# Tuning a nanobody against a Methanobrevibacter restriction endonuclease

The surface this nanobody covered ran along a helix of mixed charged and nonpolar residues, across a beta strand and onto a second helix. It belonged to a restriction endonuclease from Methanobrevibacter, and the sequence used here may be just one domain of that enzyme.

Target sequence: MEKAYKKINKDLSDSILESIYSNDPFFFEKLVVDLLLKMGYGEFREDAGFRTPATNDEGLDGIINQDKLGLDKIGIQAKRYDESHKISRPALQSFAGALLGKGLNRGVFITTSSFTNNAVEFVENQSNLTITLIDGEELASLMIEYDLGVSTTKTYNIKQIDNDYFSL

Starting nanobody: QVQLQESGGGSVQAGGSLRLSCVASGSISGIRSTDWYRQAPGKQRELVAGITSSGRTYYGDFVKGRFTISRDNAKNTVYLQMDSLKPEDTAVYYCAALVTDDDGFLVLYWGHGTQVTVSS

Backbone model:
């Protein structure tokens, strides 16, 4: 059962990425914005419904500043590449430079492909910038999690014996 | 850099119609898409409709053919024609413009919103 579930999710992820590759390039940028909005970024948060957690779990707080105080601005880039085109360290150095040039200290880089090890290392070594990298696999997983571009057709409940009941 | 002004909101009876307008000004040549979102009290903001710079349109699932988005390039205006309105459509409707700047950043500009109220 677990192996079949993992294969279904893998096949779904591959189908999502294939649909992104075959679609209008301008649609990818819109898809990224839709995903971030579904994840709760770029929305005003109020005392009555939602709060930023007391922890330092800022996450991705919008591609626009909806906070009137302007406390958490995030720079977002989205690159639609086929899976053979990995994002390199120079690309992320350029992104980091662009963030600093705009006075931003938080960024998200989203791609349909993947990142080289040197690119990831560069990001992890930044002490004054918080850069989140989202590759194609994680993008597809987020789309599935937040119901973007997918819908539930059936739900299956996997049950097990209730040992507590039979121990009476 | 981009300013958006919504208009055309108001109160109507269920089954009625409204036409929302979103006028864009400022650095409008970089706009990639213009969308309508709505937010009811206590709910998350949700996509209603959108139109890309190439003219491709898309709609939220709840629209079910009741709303039509269109654009007048001469007036830099995007319209949302809302027909067969239901009380569930009561919300603040926001215009949003997606821009990709020279550095490749995605920037989303929001209007101030216009109230739509549908009475039963």
């Amino acid at each position: 059962m677990e192996k079949a579930y993992k294969k279904i999710n893998k096949d779904l992820s591959d189908s999502i990425l294939e649909s992104i590759y075959s679609n209008d390039p301008f649609f990818f940028e819109k898809l990224v914005v839709d995903l971030l909005l579904k994840m709760g970024y770029g929305e005003f948060r109020e005392d009555a419904g939602f709060r930023t957690p007391a922890t330092n779990d800022e996450g991705l707080d919008g591609i626009i500043n909806q906070d009137k105080l302007g406390l958490d601005k995030i720079g977002i880039q989205a690159k639609r590449y086929d899976e053979s085109h990995k994002i390199s360290r120079p690309a992320l150095q350029s992104f980091a430079g662009a963030l600093l040039g705009k006075g931003l200290n938080r960024g998200v880089f989203i791609t349909t492909s993947s990142f080289t090890n040197n690119a990831v290392e560069f990001v992890e070594n930044q002490s004054n910038l918080t850069i989140t990298l989202i590759d194609g696999e994680e993008l597809a997983s987020l789309m599935i999690e937040y119901d973007l571009g997918v819908s539930t057709t059936k739900t299956y409940n996997i049950k097990q014996i209730d040992n507590d009941y039979f121990s009476l | 850099q981009v300013q958006l002004q919504e208009s055309g909101g108001g109160s109507v009876q269920a089954g009625g119609s409204l036409r929302l307008s979103c006028v864009a000004s400022g650095s409008i040549s970089g706009i990639r898409s213009t969308d309508w979102y709505r937010q009811a009290p206590g709910k998350q903001r949700e996509l209603v409709a959108g139109i890309t710079s190439s003219g491709r349109t898309y709609y939220g699932d709840f629209v079910k053919g009741r709303f039509t988005i269109s654009r007048d390039n001469a007036k830099n205006t995007v319209y949302l024609q809302m027909d067969s309105l239901k009380p569930e459509d009561t919300a603040v409707y926001y215009c949003a413009a997606l821009v990709t700047d020279d550095d490749g950043f995605l920037v989303l500009y929001w209007g101030h919103g216009t109230q739509v109220t549908v009475s039963s």

Every structure and binding effect below was computed, not measured. Residues are numbered sequentially along each chain, without an antibody numbering scheme.

At the start, the binder's third variable loop, CDR3, reached all three parts of that surface, while CDR1, CDR2 and the framework met the first helix, around target Lys30. Each round made one substitution in the best design so far, called the baseline.

## Round 1: Thr52→Phe

Binder Thr52, in CDR2, had no consistent contact with the target. In silico, the Thr52→Phe variant's affinity improved over the baseline, and the substitution was kept.

The pose shifted, and the new ring settled against target Phe26, Phe27 and Lys30. It probably helped by covering a nonpolar patch that threonine was too short to reach.

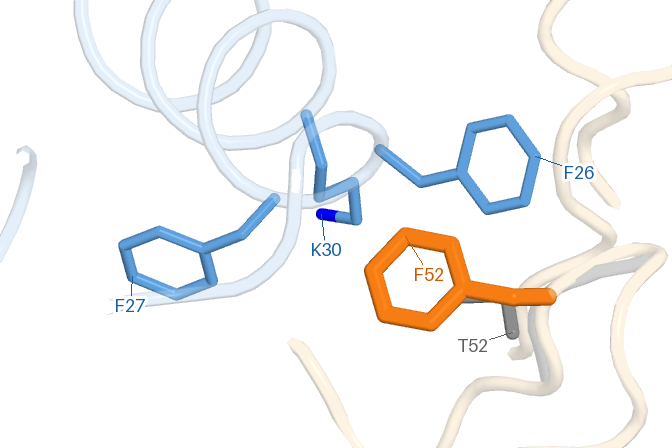
Thr52→Phe, with the old side chain in gray, the new one in orange, and target Phe26, Phe27 and Lys30 in blue. Throughout, dashed lines are the polar contacts of just the one model drawn; the description keeps to bonds found in a majority of the models.

## Round 2: Phe105→Tyr

Binder Phe105, in CDR3, sat in a pocket between the target's strand (Gly75, Ile76, Gln77) and second helix (Phe95, Ala98, Leu99, Lys102). The predicted call on Phe105→Tyr was far worse binding, so the baseline stood.

No reliable pose emerged. Tyrosine adds only a hydroxyl, which suggests that the pocket lacked either room or a hydrogen-bonding partner for it.

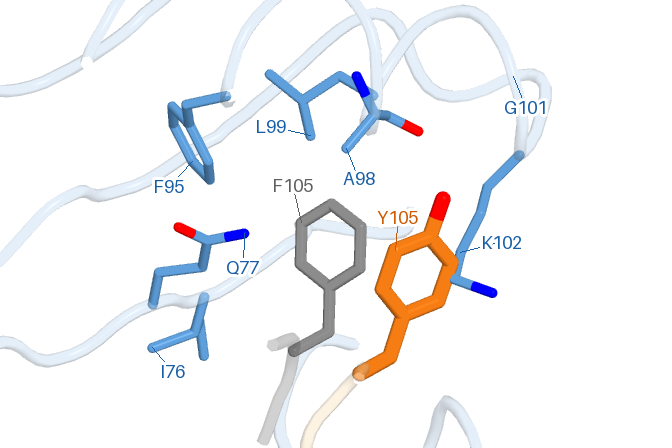
Phe105→Tyr laid onto the baseline pose, near target Ile76, Phe95, Leu99 and Lys102.

## Round 3: Phe105→Gly

Phe105→Gly removed the binder side chain lying between target Ile76 and Leu99. Here was the deal with this variant: it was predicted to bind far worse, and was dropped.

The binder could not be placed with confidence. Glycine presumably left the pocket empty and may also have loosened the loop.

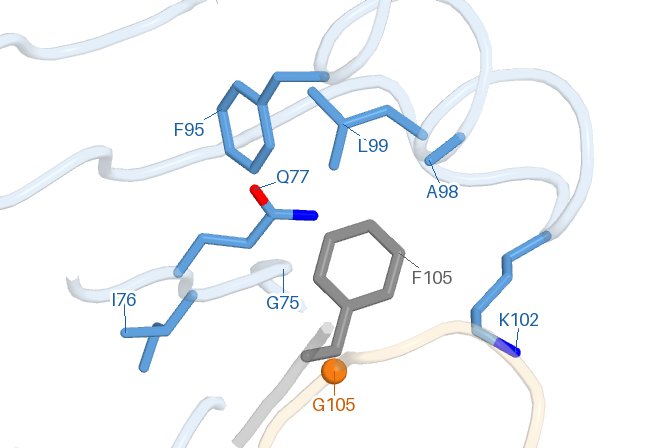
Phe105→Gly laid onto the baseline pose, near target Gly75, Ile76, Phe95 and Leu99.

## Round 4: Phe105→Asp

Phe105→Asp exchanged the binder's ring beside target Phe95 and Leu99 for a short, acidic side chain. The computed effect on affinity was strongly detrimental, and phenylalanine stayed.

The binder took a different pose, with Asp105 forming a salt bridge to target Arg51. Burying a charge in the original pocket was probably too costly.

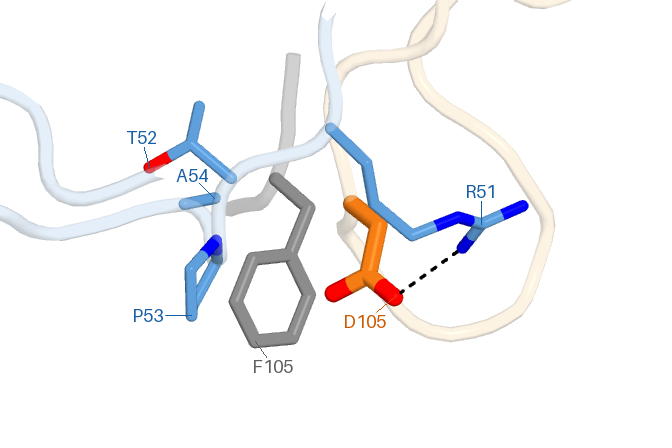
Phe105→Asp with the old binder laid onto the new pose, near target Arg51, Thr52, Pro53 and Ala54.

## Round 5: Tyr58→Trp

Binder Tyr58, in CDR2, rested against target Lys30. For Tyr58→Trp, modelled affinity was similar to the baseline's, and the substitution was not kept.

Tryptophan only grazed that lysine, so its larger ring apparently found no extra surface to use.

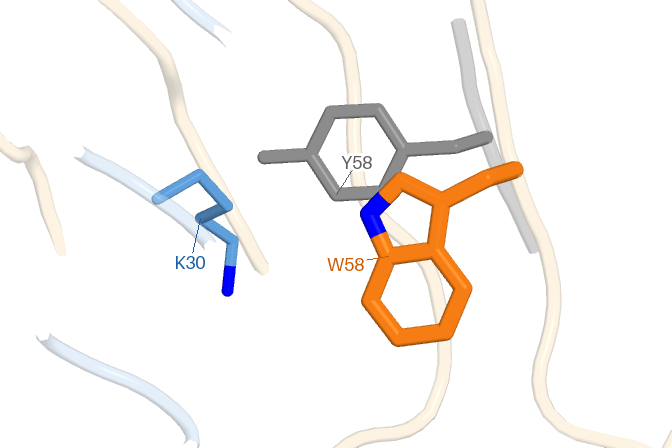
Tyr58→Trp beside target Lys30.

## Round 6: Leu106→Tyr

Binder Leu106, in CDR3, touched target Glu29, Val32 and Ile76, and its backbone hydrogen-bonded to that of Ile76. In silico, the Leu106→Tyr variant's affinity fell far below the baseline's, so leucine stayed.

Its pose was uncertain. A large ring with a polar tip may have crowded the space between helix and strand, disturbing the backbone pairing.

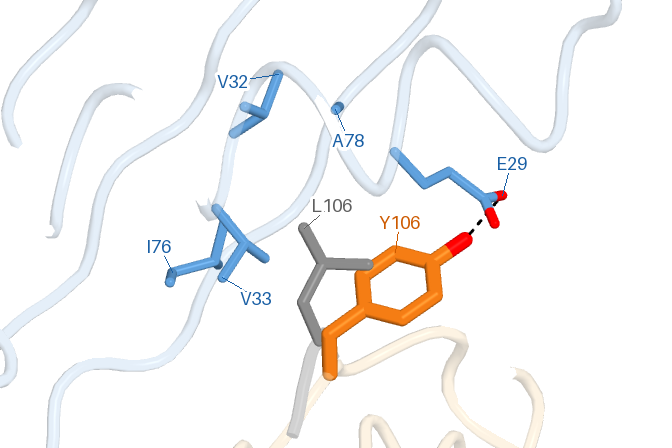
Leu106→Tyr among target Glu29, Val32, Val33, Ile76 and Ala78.

## Round 7: Leu98→Phe

Binder Leu98, in CDR3, lay against target Glu29 and Val33. The predicted call on Leu98→Phe was no real difference, leaving the baseline unchanged.

Phenylalanine kept both contacts, but the pose shifted and binder Arg56 lost its salt bridge to target Asp24. The site seemed to tolerate a larger nonpolar group without rewarding it.

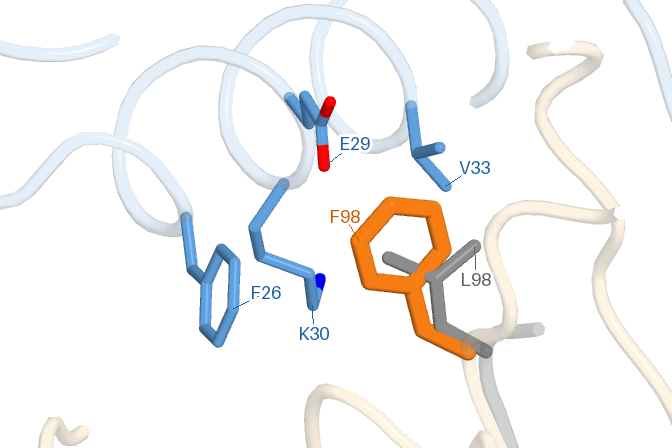
Leu98→Phe beside target Phe26, Glu29, Lys30 and Val33.

## Round 8: Phe105→Thr

Phe105→Thr put a small, branched side chain where the binder's ring spanned the target's strand and second helix. The upshot was worse predicted binding, and the variant was set aside.

In a shifted pose, threonine touched target Gly75 and Lys102 and hydrogen-bonded to Gln77. Binder Arg45 gained a hydrogen bond to the backbone of target Gly42, while binder Thr100 lost one to target Glu29, and binder Asp103 and Leu106 lost some packing. The new polar contacts apparently could not make up for the ring.

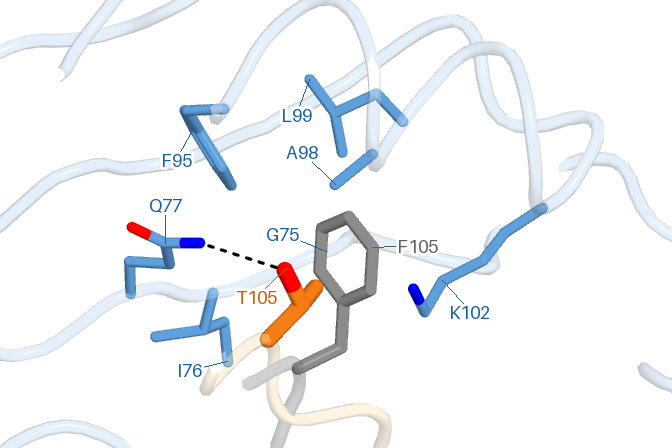
Phe105→Thr among target Gly75, Gln77, Phe95 and Lys102.

## Round 9: Tyr58→Ile

Tyr58→Ile replaced the CDR2 ring resting on target Lys30 with a compact aliphatic side chain. The computed effect on affinity was beneficial, and Ile58 joined Phe52 in the baseline.

Isoleucine still met the lysine, and binder Tyr94, in the framework, gained a hydrogen bond to target Arg51. The smaller side chain may have let the binder seat better, though the local contacts alone do not explain the gain.

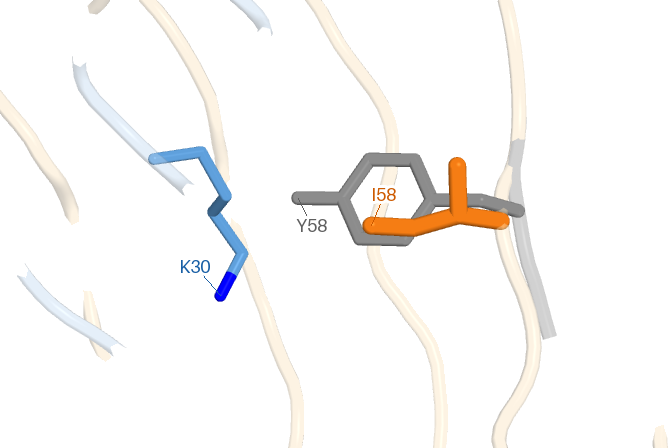
Tyr58→Ile beside target Lys30.

## Round 10: Arg32→Ile

Binder Arg32, in CDR1, leaned on target Phe26 and, in this baseline, formed a salt bridge with target Glu29. For Arg32→Ile, predicted affinity was similar, so arginine stayed.

Isoleucine kept the Phe26 contact without the bridge, and binder Asp103 lost touch with target Ala98. The bridge probably contributed little, as is common for charge pairs near water.

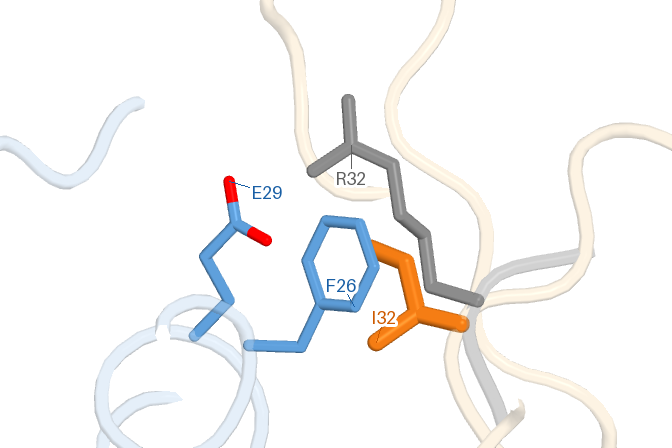
Arg32→Ile beside target Phe26 and Glu29.

## Round 11: Phe105→Tyr

Phe105→Tyr was tried on the baseline carrying Ile58, where the ring still lay among target Ile76, Phe95 and Leu99. In silico, affinity declined steeply, and the variant was dropped.

As in round 2, there was no trustworthy pose. The change in CDR2 did not appear to offset the hydroxyl's cost.

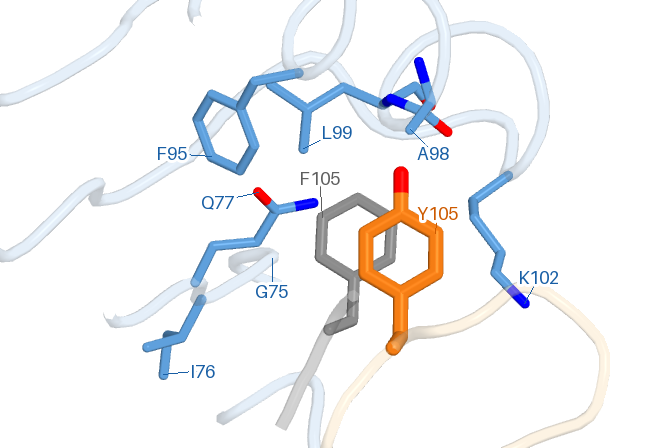
Phe105→Tyr laid onto the baseline pose, near target Gly75, Ile76, Phe95 and Leu99.

## Round 12: Leu106→His

Leu106→His placed a polar ring where the binder's leucine met target Glu29, Val32 and Ile76. The computed call was far weaker binding, and the baseline held.

The complex could not be modelled reliably. Histidine is smaller than tyrosine, so ring shape or polarity may have mattered here as well as bulk.

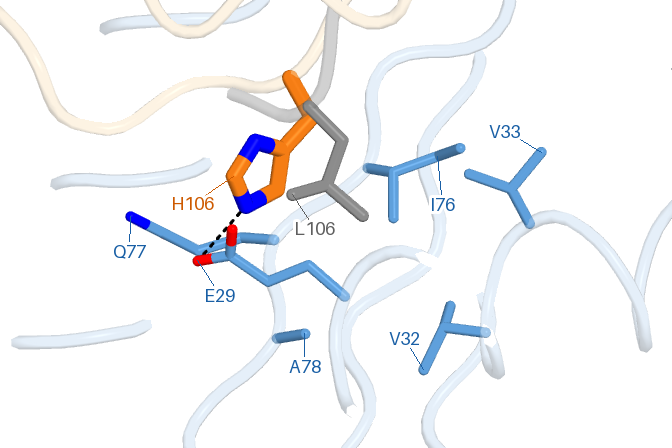
Leu106→His among target Glu29, Val32, Ile76 and Ala78.

## Round 13: Leu108→Tyr

Binder Leu108, in CDR3, sat against target Val33. Here was the deal with Leu108→Tyr: it was expected to bind far worse, and was not kept.

Tyrosine still reached that valine, but the pose moved. Binder Ser54 gained a hydrogen bond to target Asp24, while binder Arg56, Tyr94 and Leu98 lost interactions with target Asp24, Arg51 and Val33, respectively. The bulkier ring may have levered the binder out of position.

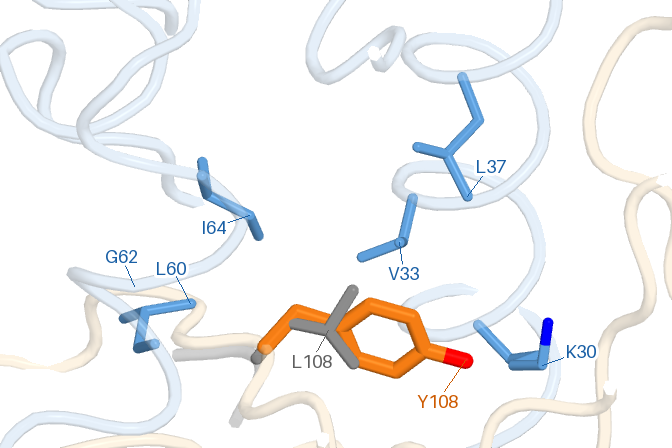
Leu108→Tyr near target Val33, Leu37, Leu60 and Ile64.

## Round 14: Phe105→Ser

Phe105→Ser traded the binder's ring, bordered by target Ile76, Ala98 and Leu99, for a small polar group. The predicted effect on affinity was severely detrimental, so phenylalanine remained.

No convincing pose was found. Serine likely offered too little nonpolar surface, lacking even threonine's methyl group.

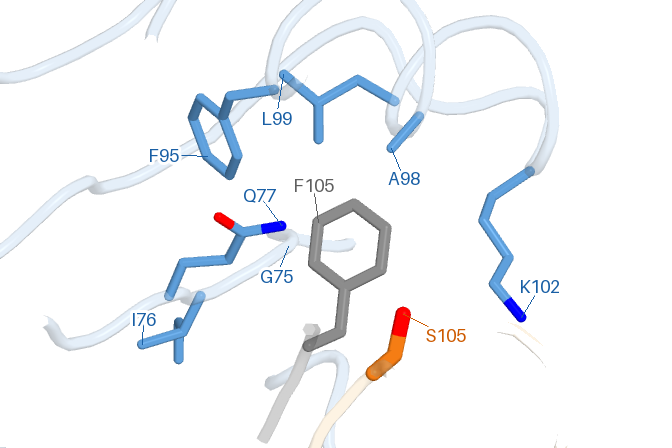
Phe105→Ser laid onto the baseline pose, near target Ile76, Gln77, Ala98 and Leu99.

## Round 15: Phe105→Arg

Phe105→Arg introduced a long, positive side chain where the binder touched target Phe95, Leu99 and Lys102. This variant's modelled affinity was far lower than the baseline's, and it was discarded.

Its placement was unresolved. Arginine's charge was probably unwelcome in a largely nonpolar pocket edged by a lysine.

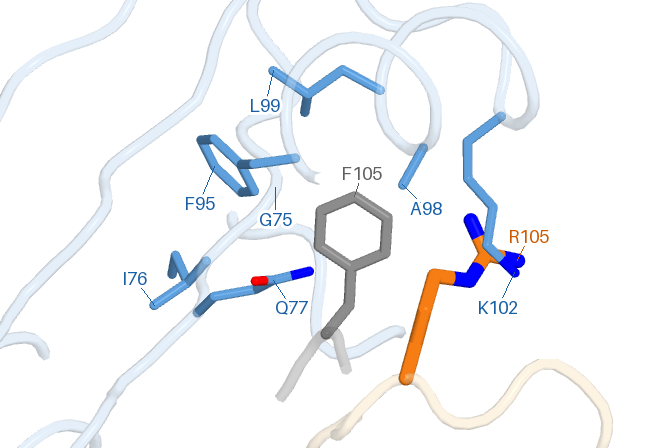
Phe105→Arg laid onto the baseline pose, near target Ile76, Phe95, Leu99 and Lys102.

## Round 16: Arg32→Gln

Arg32→Gln neutralized the CDR1 residue that touched target Phe26 and paired with target Glu29. In silico, affinity was on par with the baseline, which stayed in place.

Glutamine kept the Phe26 contact in a shifted pose, and binder Tyr94 lost its hydrogen bond to target Arg51. Again, the salt bridge looked dispensable.

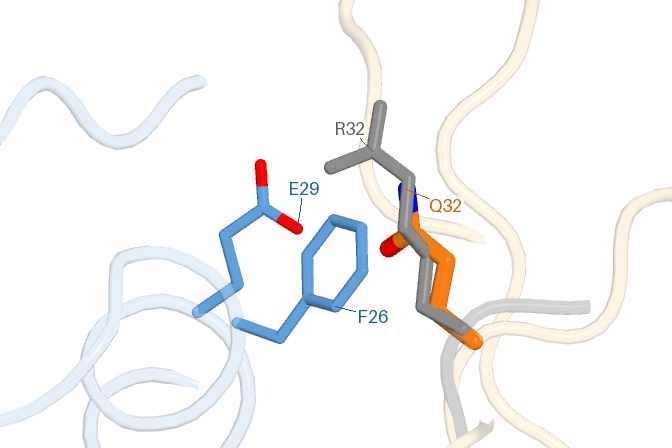
Arg32→Gln beside target Phe26 and Glu29.

## Round 17: Leu98→Lys

In this baseline, binder Leu98 contacted target Glu29, Lys30 and Val33. The predicted call on Leu98→Lys was far worse binding, and leucine was retained.

There was no dependable pose to inspect. Since phenylalanine had been tolerated, the likely problem was placing a positive charge against the target's valine and lysine, despite the acidic residues nearby.

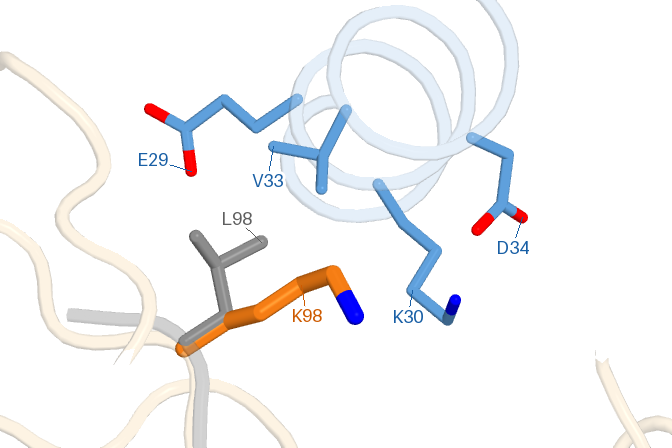
Leu98→Lys laid onto the baseline pose, near target Glu29, Lys30, Val33 and Asp34.

## Round 18: Phe52→Arg

Binder Phe52 covered target Phe26, Phe27 and Lys30. The upshot of Phe52→Arg was weaker predicted binding, so the baseline stood.

In a shifted pose, arginine touched target Phe27, hydrogen-bonded to Asn23 and formed a salt bridge with Asp24. Binder Leu108 picked up target Leu37, but binder Ile58 left target Lys30, and binder Tyr94 lost its hydrogen bond to target Arg51. Covering the aromatic patch seemed to be worth more than polar contacts at its edge.

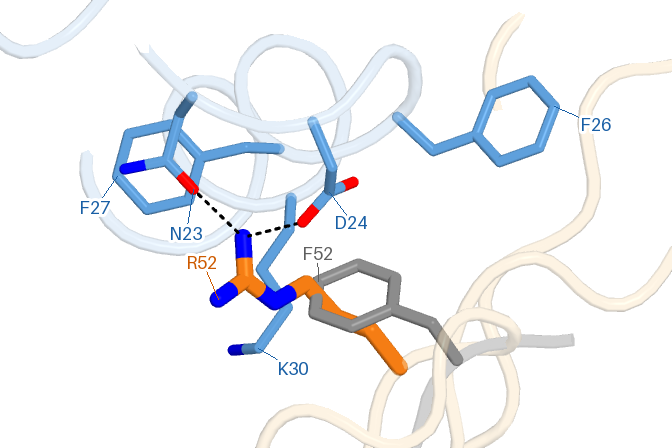
Phe52→Arg near target Asn23, Asp24, Phe26, Phe27 and Lys30.

## The resulting design

The best design overall carried Thr52→Phe and Tyr58→Ile. It was predicted to bind far better than the starting nanobody, with a confidently modelled interface.

Final nanobody: QVQLQESGGGSVQAGGSLRLSCVASGSISGIRSTDWYRQAPGKQRELVAGIFSSGRTIYGDFVKGRFTISRDNAKNTVYLQMDSLKPEDTAVYYCAALVTDDDGFLVLYWGHGTQVTVSS

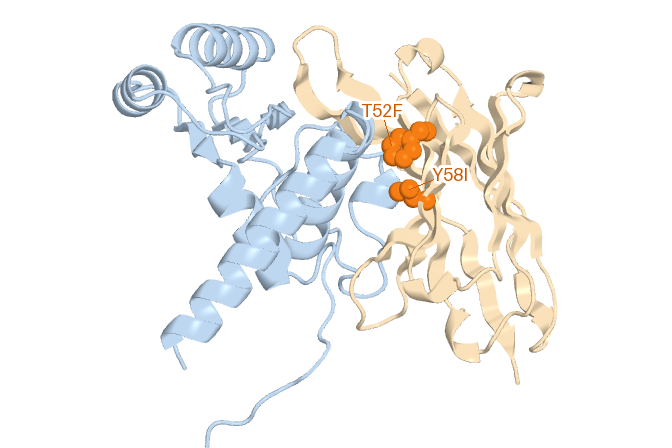
The final complex, with the target in pale blue, the binder in pale orange and the substituted side chains as orange spheres.

## What this target wants from a binder

Above all, the predictions favored a nonpolar CDR3 anchor: binder Phe105 in the pocket between strand and helix, Leu106 against target Val32 and Ile76, and Leu108 on target Val33. Every replacement tried at these positions lowered predicted affinity. At binder position 98, either leucine or phenylalanine served.

In CDR2, they favored phenylalanine at 52, over target Phe26 and Phe27, and isoleucine ahead of tyrosine or tryptophan at 58. Binder position 32 was permissive, accepting arginine, isoleucine or glutamine. Polar contacts surrounded this core, including binder Asp35 with target Lys30 and binder Asp101 and Asp103 with target Lys102, but no substitution tested their worth.

The predictions argued against small, polar or charged residues at binder position 105, and even against tyrosine there. They also disfavored polar rings at 106 and 108, and positive charges in place of Leu98 or Phe52. On this surface, new hydrogen bonds and salt bridges did not appear to repay the loss of well-fitted nonpolar packing.